# Designing a minibinder for a Mesorhizobium glutaredoxin

The target is a glutaredoxin from an unclassified Mesorhizobium.

Target sequence: MRKIEIYGRQGCTPCANAKKFCAEHGFNFVYRDVIEDPQARAEMLARNPKATTVPQIFIGDTLVGGYAELSGRPLNELQQMIGE

Starting binder: SMAALRRIRELGRRAAAASSMEEKLRLLDEAYAVGQRAGPEARRLVREIRRAILVDHFMTESEAENRRAREKGLPPPNQ

Folding the sequences together gives this model.
Amino acid sequence: MRKIEIYGRQGCTPCANAKKFCAEHGFNFVYRDVIEDPQARAEMLARNPKATTVPQIFIGDTLVGGYAELSGRPLNELQQMIGE
Amino acid sequence: SMAALRRIRELGRRAAAASSMEEKLRLLDEAYAVGQRAGPEARRLVREIRRAILVDHFMTESEAENRRAREKGLPPPNQ
Repeated sequence: MRKIEIYGRQGCTPCANAKKFCAEHGFNFVYRDVIEDPQARAEMLARNPKATTVPQIFIGDTLVGGYAELSGRPLNELQQMIGE
Repeated sequence: SMAALRRIRELGRRAAAASSMEEKLRLLDEAYAVGQRAGPEARRLVREIRRAILVDHFMTESEAENRRAREKGLPPPNQ
């Protein structure tokens, strides 16, 4: 099963909303702080070189986008992206 | 020392004004070296400045929209 990875920072309301969304639907996620963790920051930029905002959300190797893109995607589609 | 704290703040102002992440990090690394030589208060100041600069760089979409509007002299868009 693939995990949801959320790259974000403290004081970021949509980052917090993304975590809440995952918890509410029982989706496993990992939160990566791009301010305090230089490796997380470098990984986010390598995975999405066009990233200009937070959050940046991935399911496995697939870029979902930000909170609006995560929360607006049908749940069955998210479940398929996470896998069986 | 006061001289080290002043130097760290100057480097922080330059890092905040820099246009690229690479240049920001270079200036923050220089401030780190000053702070390491100047003791715990200086090290704490460097950490605070680094956090502020990086938080400002990694904005939310709403924050980025507000900055662009402000730079054009427009009122901030509704959230």

Every structure and outcome here is computed rather than measured, with each effect based on how a structure prediction model scores the interface.

## Helix 3 and the loop beyond it

Trial 1: What does the binder swap Arg50→Gln do in helix 3?

Result: Predicted affinity increases greatly, and the swap is kept. Arg50 sits near the target's Arg41, another positive charge, whereas neutral Gln50 rests against target Ile35 and Glu36 and hydrogen-bonds to the Ile35 backbone. Binder helix 2 also engages: Leu25 touches target Arg41, Asp29 forms a salt bridge with it, and Tyr32 meets target Pro38. Relief of repulsion probably allows this, though binder Val55 loses contact with Ile35.

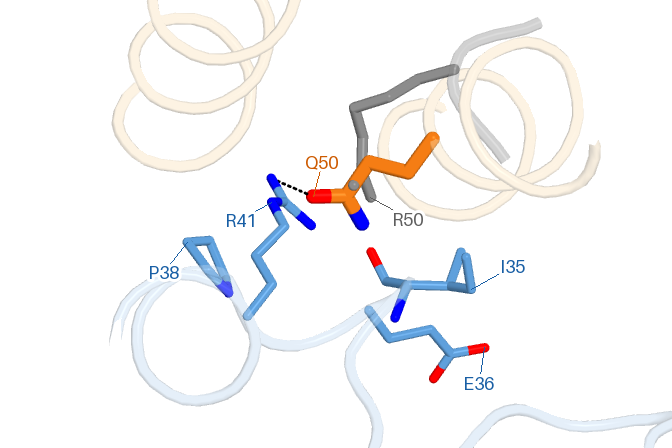
Arg50→Gln, with the old side chain gray, the new one orange, and target Ile35, Glu36, Pro38 and Arg41 blue. In every panel, a dashed line is a polar contact in that particular model; some don't hold up in repeat predictions, and the text doesn't count them.

Trial 2: What about Met59→Ala in the binder's loop, with Glu63→His in helix 4?

Result: The pair is computed to be strongly unfavorable and is dropped. Position 59 keeps its backbone hydrogen bond to target Val54, but His63 gives up the salt bridge to target Arg9. Binder Phe58 also slips off target Arg41 and Val54, and new contacts at binder Glu61 apparently cannot compensate.

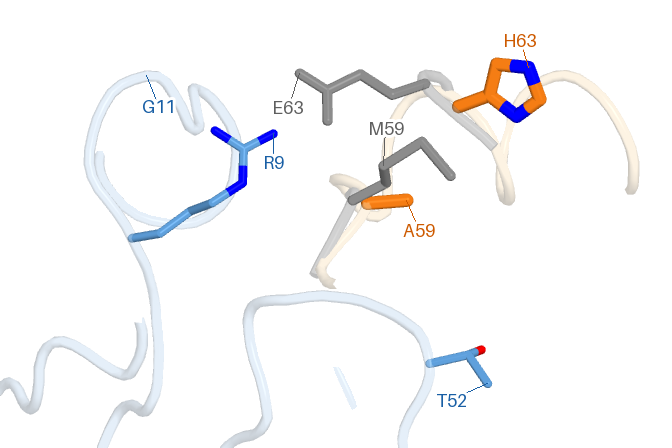
Met59→Ala and Glu63→His beside target Arg9, Gly11 and Thr52.

Trial 3: How does the binder take Leu54→Lys in helix 3 and Glu61→Asp in helix 4?

Result: It is far less likely to bind, by the model, and neither swap stays. Leu54 lies against target Ile35 and Arg41, while Glu61 only grazes target Thr53 and Val54. The variant cannot be placed reliably, so repulsion between lysine and Arg41 is only a plausible explanation.

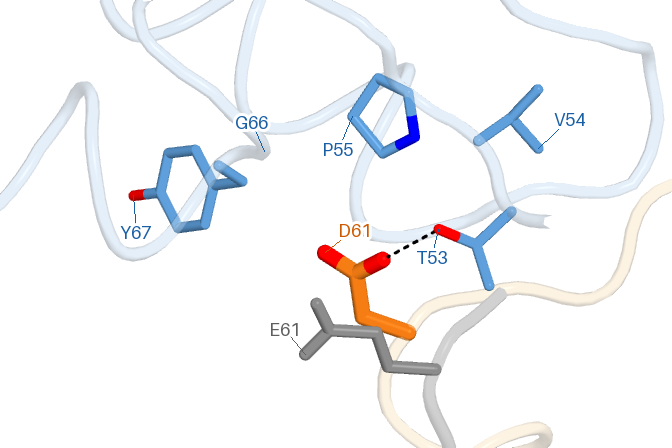
Glu61→Asp near target Thr53, Val54, Pro55, Gly66 and Tyr67.

Trial 4: What happens with Met59→Leu and Glu61→Arg?

Result: Predicted affinity increases, and both swaps join the best design so far. Leu59 preserves the backbone bond to target Val54. Arg61 replaces a glancing contact with a salt bridge to target Glu69, the likelier source of the gain, although neither swap is tested alone.

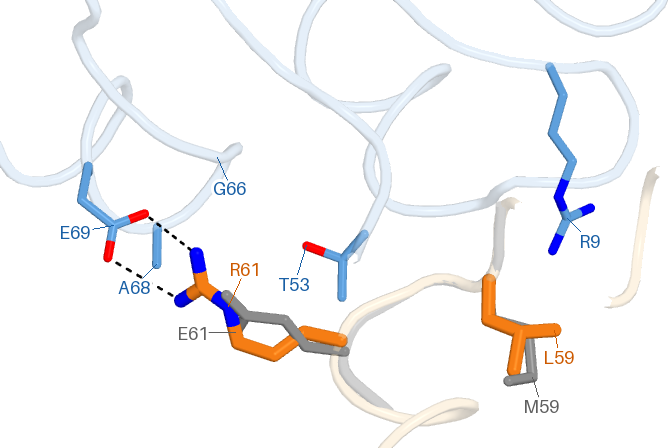
Met59→Leu and Glu61→Arg with target Arg9, Thr53 and Glu69.

Trial 5: What follows from Arg51→Leu in helix 3, paired with Glu63→Arg?

Result: The pair is predicted to impair binding severely and is discarded. Beforehand, Arg51 leans on target Ile35 and Glu63 pairs with target Arg9. The variant's position is uncertain, but reversing the charge beside Arg9 could turn attraction into repulsion.

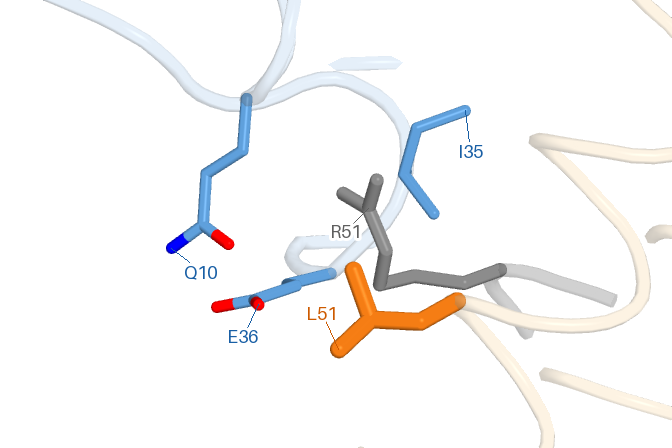
Arg51→Leu, overlaid on the earlier pose, near target Gln10, Ile35 and Glu36.

Trial 6: How does Gln50→Val fare on its own?

Result: Predicted affinity decreases sharply, so glutamine stays. Valine still touches target Ile35 but loses the packing on target Glu36 and the backbone hydrogen bond, modelled here to Glu36. This suggests that removing the positive charge is not enough, and that glutamine's reach and amide matter too.

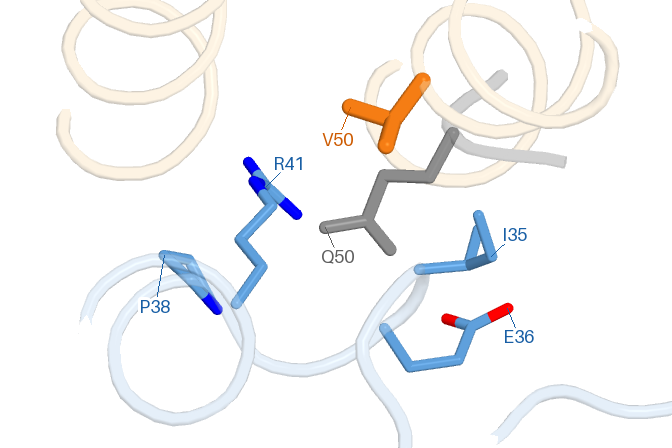
Gln50→Val facing target Ile35, Glu36, Pro38 and Arg41.

Trial 7: What do Phe58→Trp in the loop and Arg61→Ile do together?

Result: The variant is far inferior by the score and is set aside. Phe58 nestles among target Val34, Ile35, Arg41, Met44 and Val54; tryptophan leaves Arg41 and adds target Leu45 and Thr52. Ile61 touches target Thr53 but cannot form the Glu69 salt bridge. Either the bulkier ring or the missing charge could be responsible.

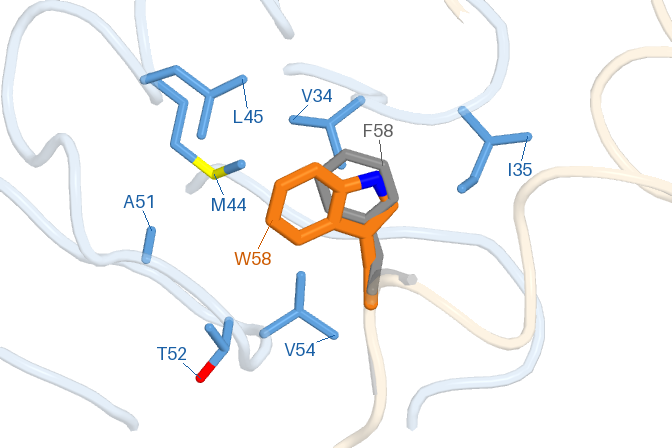
Phe58→Trp among target Val34, Ile35, Met44, Leu45, Thr52 and Val54.

## Around target Ile35 and Arg41, and farther out

Trial 8: What comes of Asp56→Pro in helix 3 and Pro75→Lys in the binder's tail?

Result: The pair is computed to be favorable, and both swaps are carried forward. Neither position touches the target steadily, before or after. Binder Val55 regains its contact with target Ile35, perhaps because the neighboring proline adjusts the helix end, but the contacts do not settle the cause.

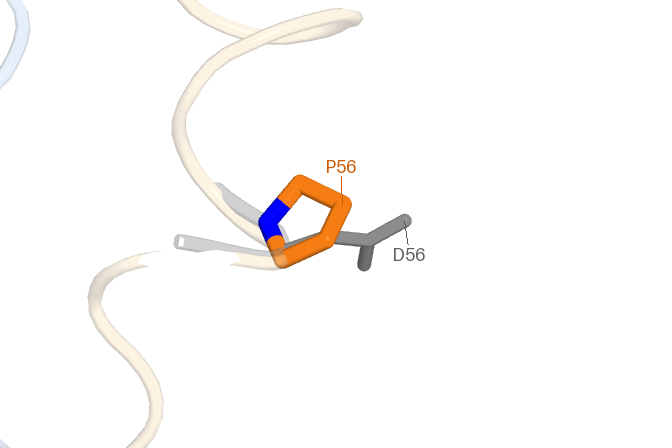
Asp56→Pro, with no target residue near enough to draw.

Trial 9: How do Leu54→Phe and Glu63→Gln compare with the best design so far?

Result: By the model, binding becomes much less likely, and both are dropped. No dependable pose emerges. An aromatic ring may fit poorly where leucine meets target Ile35 and Arg41, and glutamine lacks the charge that pairs with target Arg9.

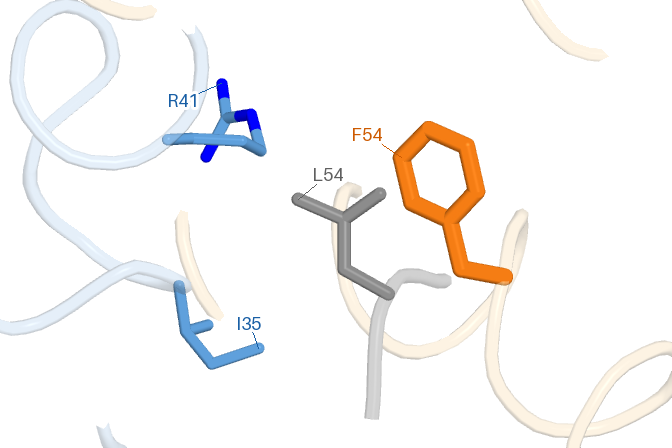
Leu54→Phe, overlaid on the earlier pose, beside target Ile35 and Arg41.

Trial 10: What is the effect of Leu25→Glu in helix 2?

Result: This swap is computed to be highly unfavorable, so Leu25 remains. Leucine rests against target Arg41, and although glutamate could in principle pair with that residue, the model finds no convincing arrangement. The position seems to need a nonpolar surface, whether for the target or for the binder's own fold.

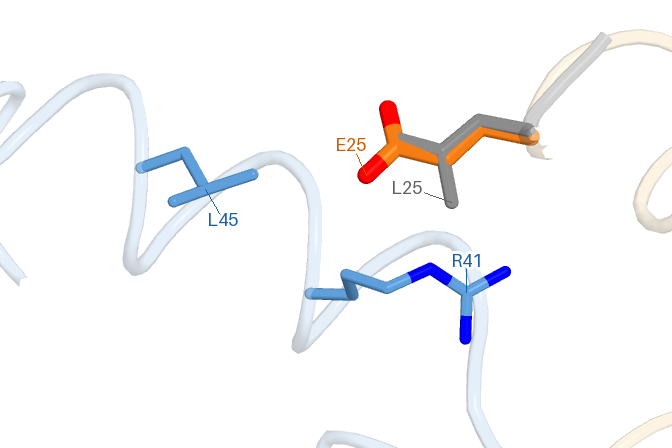
Leu25→Glu, overlaid on the earlier pose, near target Arg41 and Leu45.

Trial 11: What if helix 3 carries Gln50→Phe and His57→Asn?

Result: Predicted affinity decreases steeply, and the pair is rejected. Phe50 touches target Ile35 and Pro38 but cannot supply glutamine's hydrogen bond. Position 57 only brushes target Thr52 either way, which makes position 50 the likelier cause.

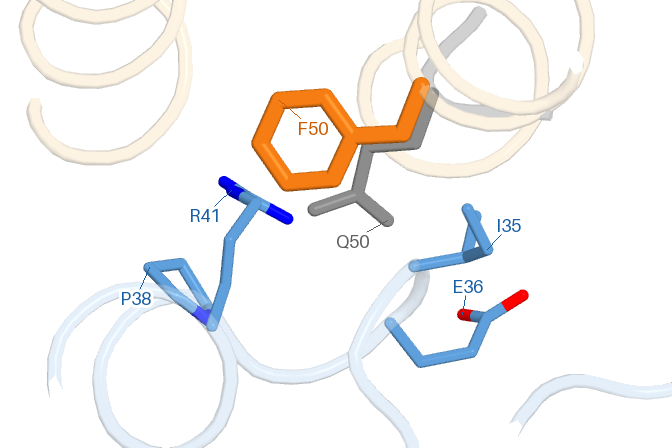
Gln50→Phe with target Ile35, Glu36, Pro38 and Arg41.

Trial 12: What does Val34→Ile do in the binder's helix 2?

Result: Predicted affinity is essentially unchanged, and valine is retained. Neither side chain makes lasting contact with the target, and the binder seems to accommodate the extra carbon.

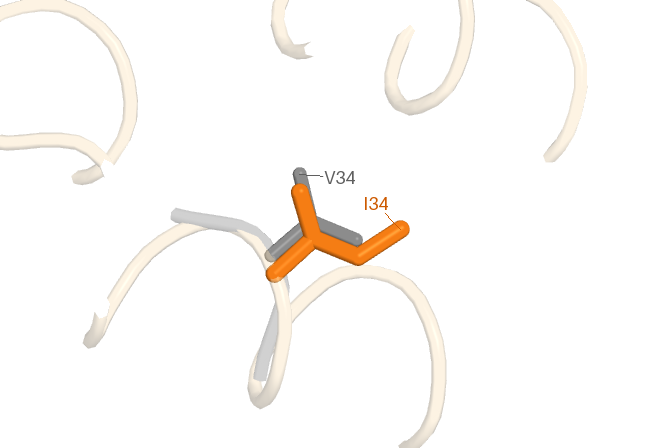
The binder's Val34→Ile, with no target residue close enough to show.

Trial 13: How about Leu54→Tyr with the loop swap Thr60→Val?

Result: By the score, the variant is far inferior, and it is not kept. It has no reliable pose to inspect. Tyrosine may crowd leucine's spot on target Ile35 and Arg41, while valine removes a hydroxyl where Thr60 meets target Cys12 and Pro14.

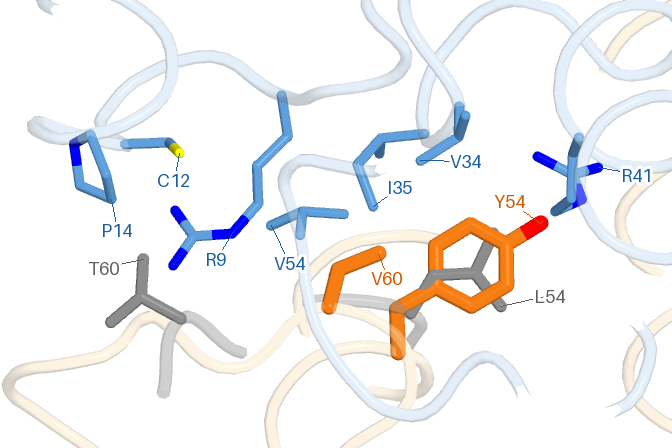
Thr60→Val and Leu54→Tyr, overlaid on the earlier pose, with target Cys12, Pro14, Ile35 and Arg41.

Trial 14: Where do Gln50→Tyr and Phe58→Leu lead?

Result: They are predicted to impair binding greatly and are left behind. Tyr50 loses the hydrogen bond and only skims target Ile35, Pro38 and Arg41. Leu58 keeps its backbone bond to target Arg9, but of phenylalanine's packing partners only Val54 remains. Both losses probably contribute.

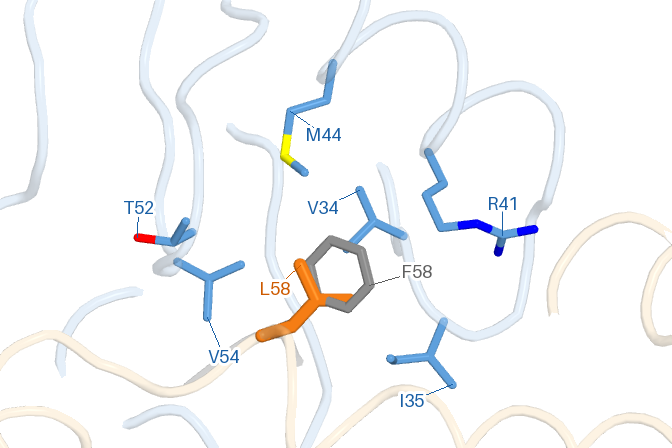
Phe58→Leu among target Val34, Ile35, Arg41, Met44 and Val54.

## Beside target Cys12 and Pro14

Trial 15: What changes with Thr60→Leu and Arg61→Tyr?

Result: The design is much less likely to bind, by the model, so neither is adopted. Leu60 leaves target Cys12 and Pro14, and Tyr61 forfeits the salt bridge to target Glu69. Binder Leu59 and Glu63 also lose their bonds to target Val54 and Arg9, respectively, suggesting that the whole segment shifts.

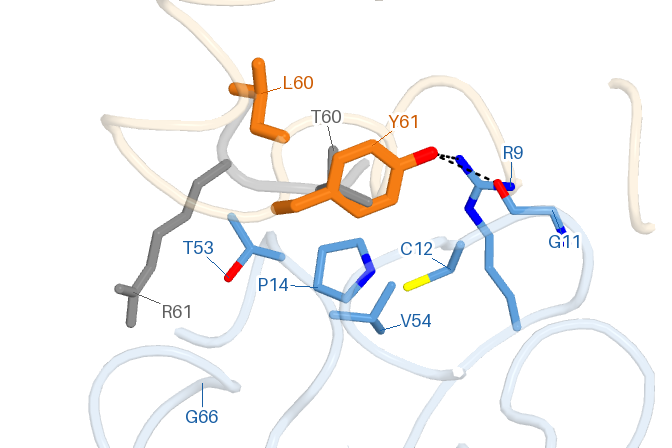
Arg61→Tyr and Thr60→Leu near target Cys12, Pro14, Thr53 and Val54.

Trial 16: How does the binder respond to Asp29→Val and Thr60→Trp?

Result: The combination is computed to be very unfavorable and is dropped. Val29 cannot keep aspartate's salt bridge to target Arg41. Trp60 still meets target Cys12 and Pro14 and adds Gly11, but binder Glu63 parts from target Arg9. The lost charge pairs may outweigh the added packing.

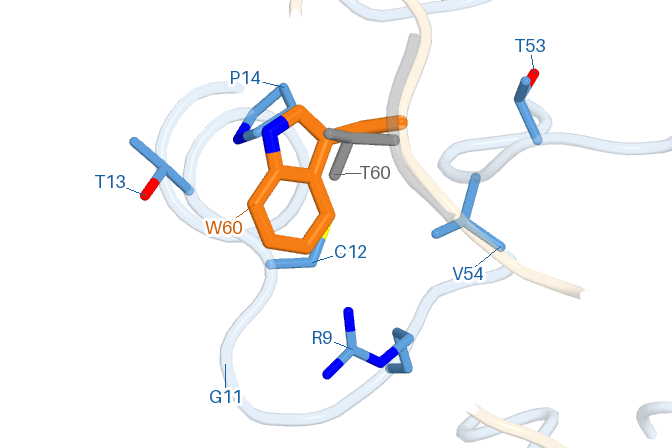
Thr60→Trp beside target Arg9, Gly11, Cys12 and Pro14.

Trial 17: What do Gln50→Glu and Thr60→Asp bring?

Result: Predicted affinity decreases greatly, leaving the best design so far unchanged. Glu50 trades glutamine's contacts for a salt bridge with target Arg41, and binder Phe58 loses its contact with that arginine. Asp60 touches target Pro14 but no longer Cys12. The new charge pair apparently cannot offset these losses.

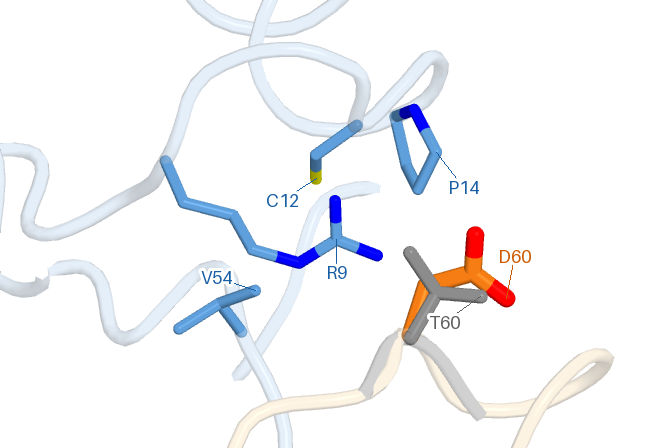
Thr60→Asp near target Arg9, Cys12, Pro14 and Val54.

## The whole interface

The best design overall carries Arg50→Gln, Asp56→Pro, Met59→Leu, Glu61→Arg and Pro75→Lys, and is far superior to the start by the score.

Final binder: SMAALRRIRELGRRAAAASSMEEKLRLLDEAYAVGQRAGPEARRLVREIQRAILVPHFLTRSEAENRRAREKGLKPPNQ

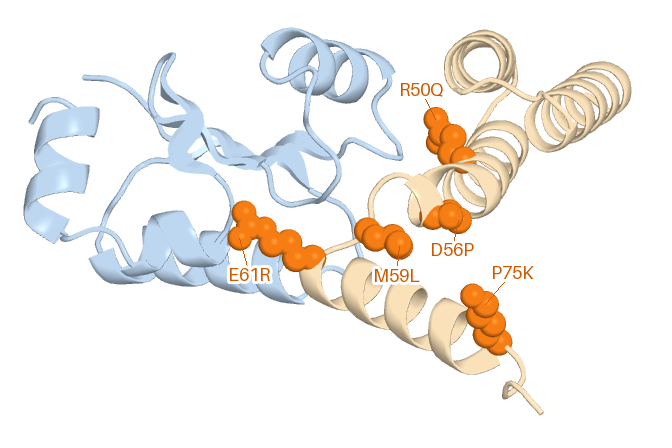
The final complex, with the target pale blue, the binder pale orange and side chains changed from the start as orange spheres.

The predictions favor a binder that gathers around target Ile35 and Arg41. The clearest preferences, each isolated by single swaps, are glutamine at binder position 50, donating a hydrogen bond to the target backbone, and nonpolar leucine over glutamate at 25. Paired swaps suggest keeping leucine at 54, phenylalanine at 58 for the largely hydrophobic patch, and compact threonine at 60 against target Cys12 and Pro14. Position 59 bonds to target Val54 through its backbone.

Around that core, the predictions favor complementary charges: binder Asp29, Arg51, Arg61 and Glu63 opposite target Arg41, Glu36, Glu69 and Arg9, respectively. They argue against charged or hydrophobic replacements at 50, lysine or aromatic rings at 54, bulky residues at 60, and giving up established salt bridges for extra packing.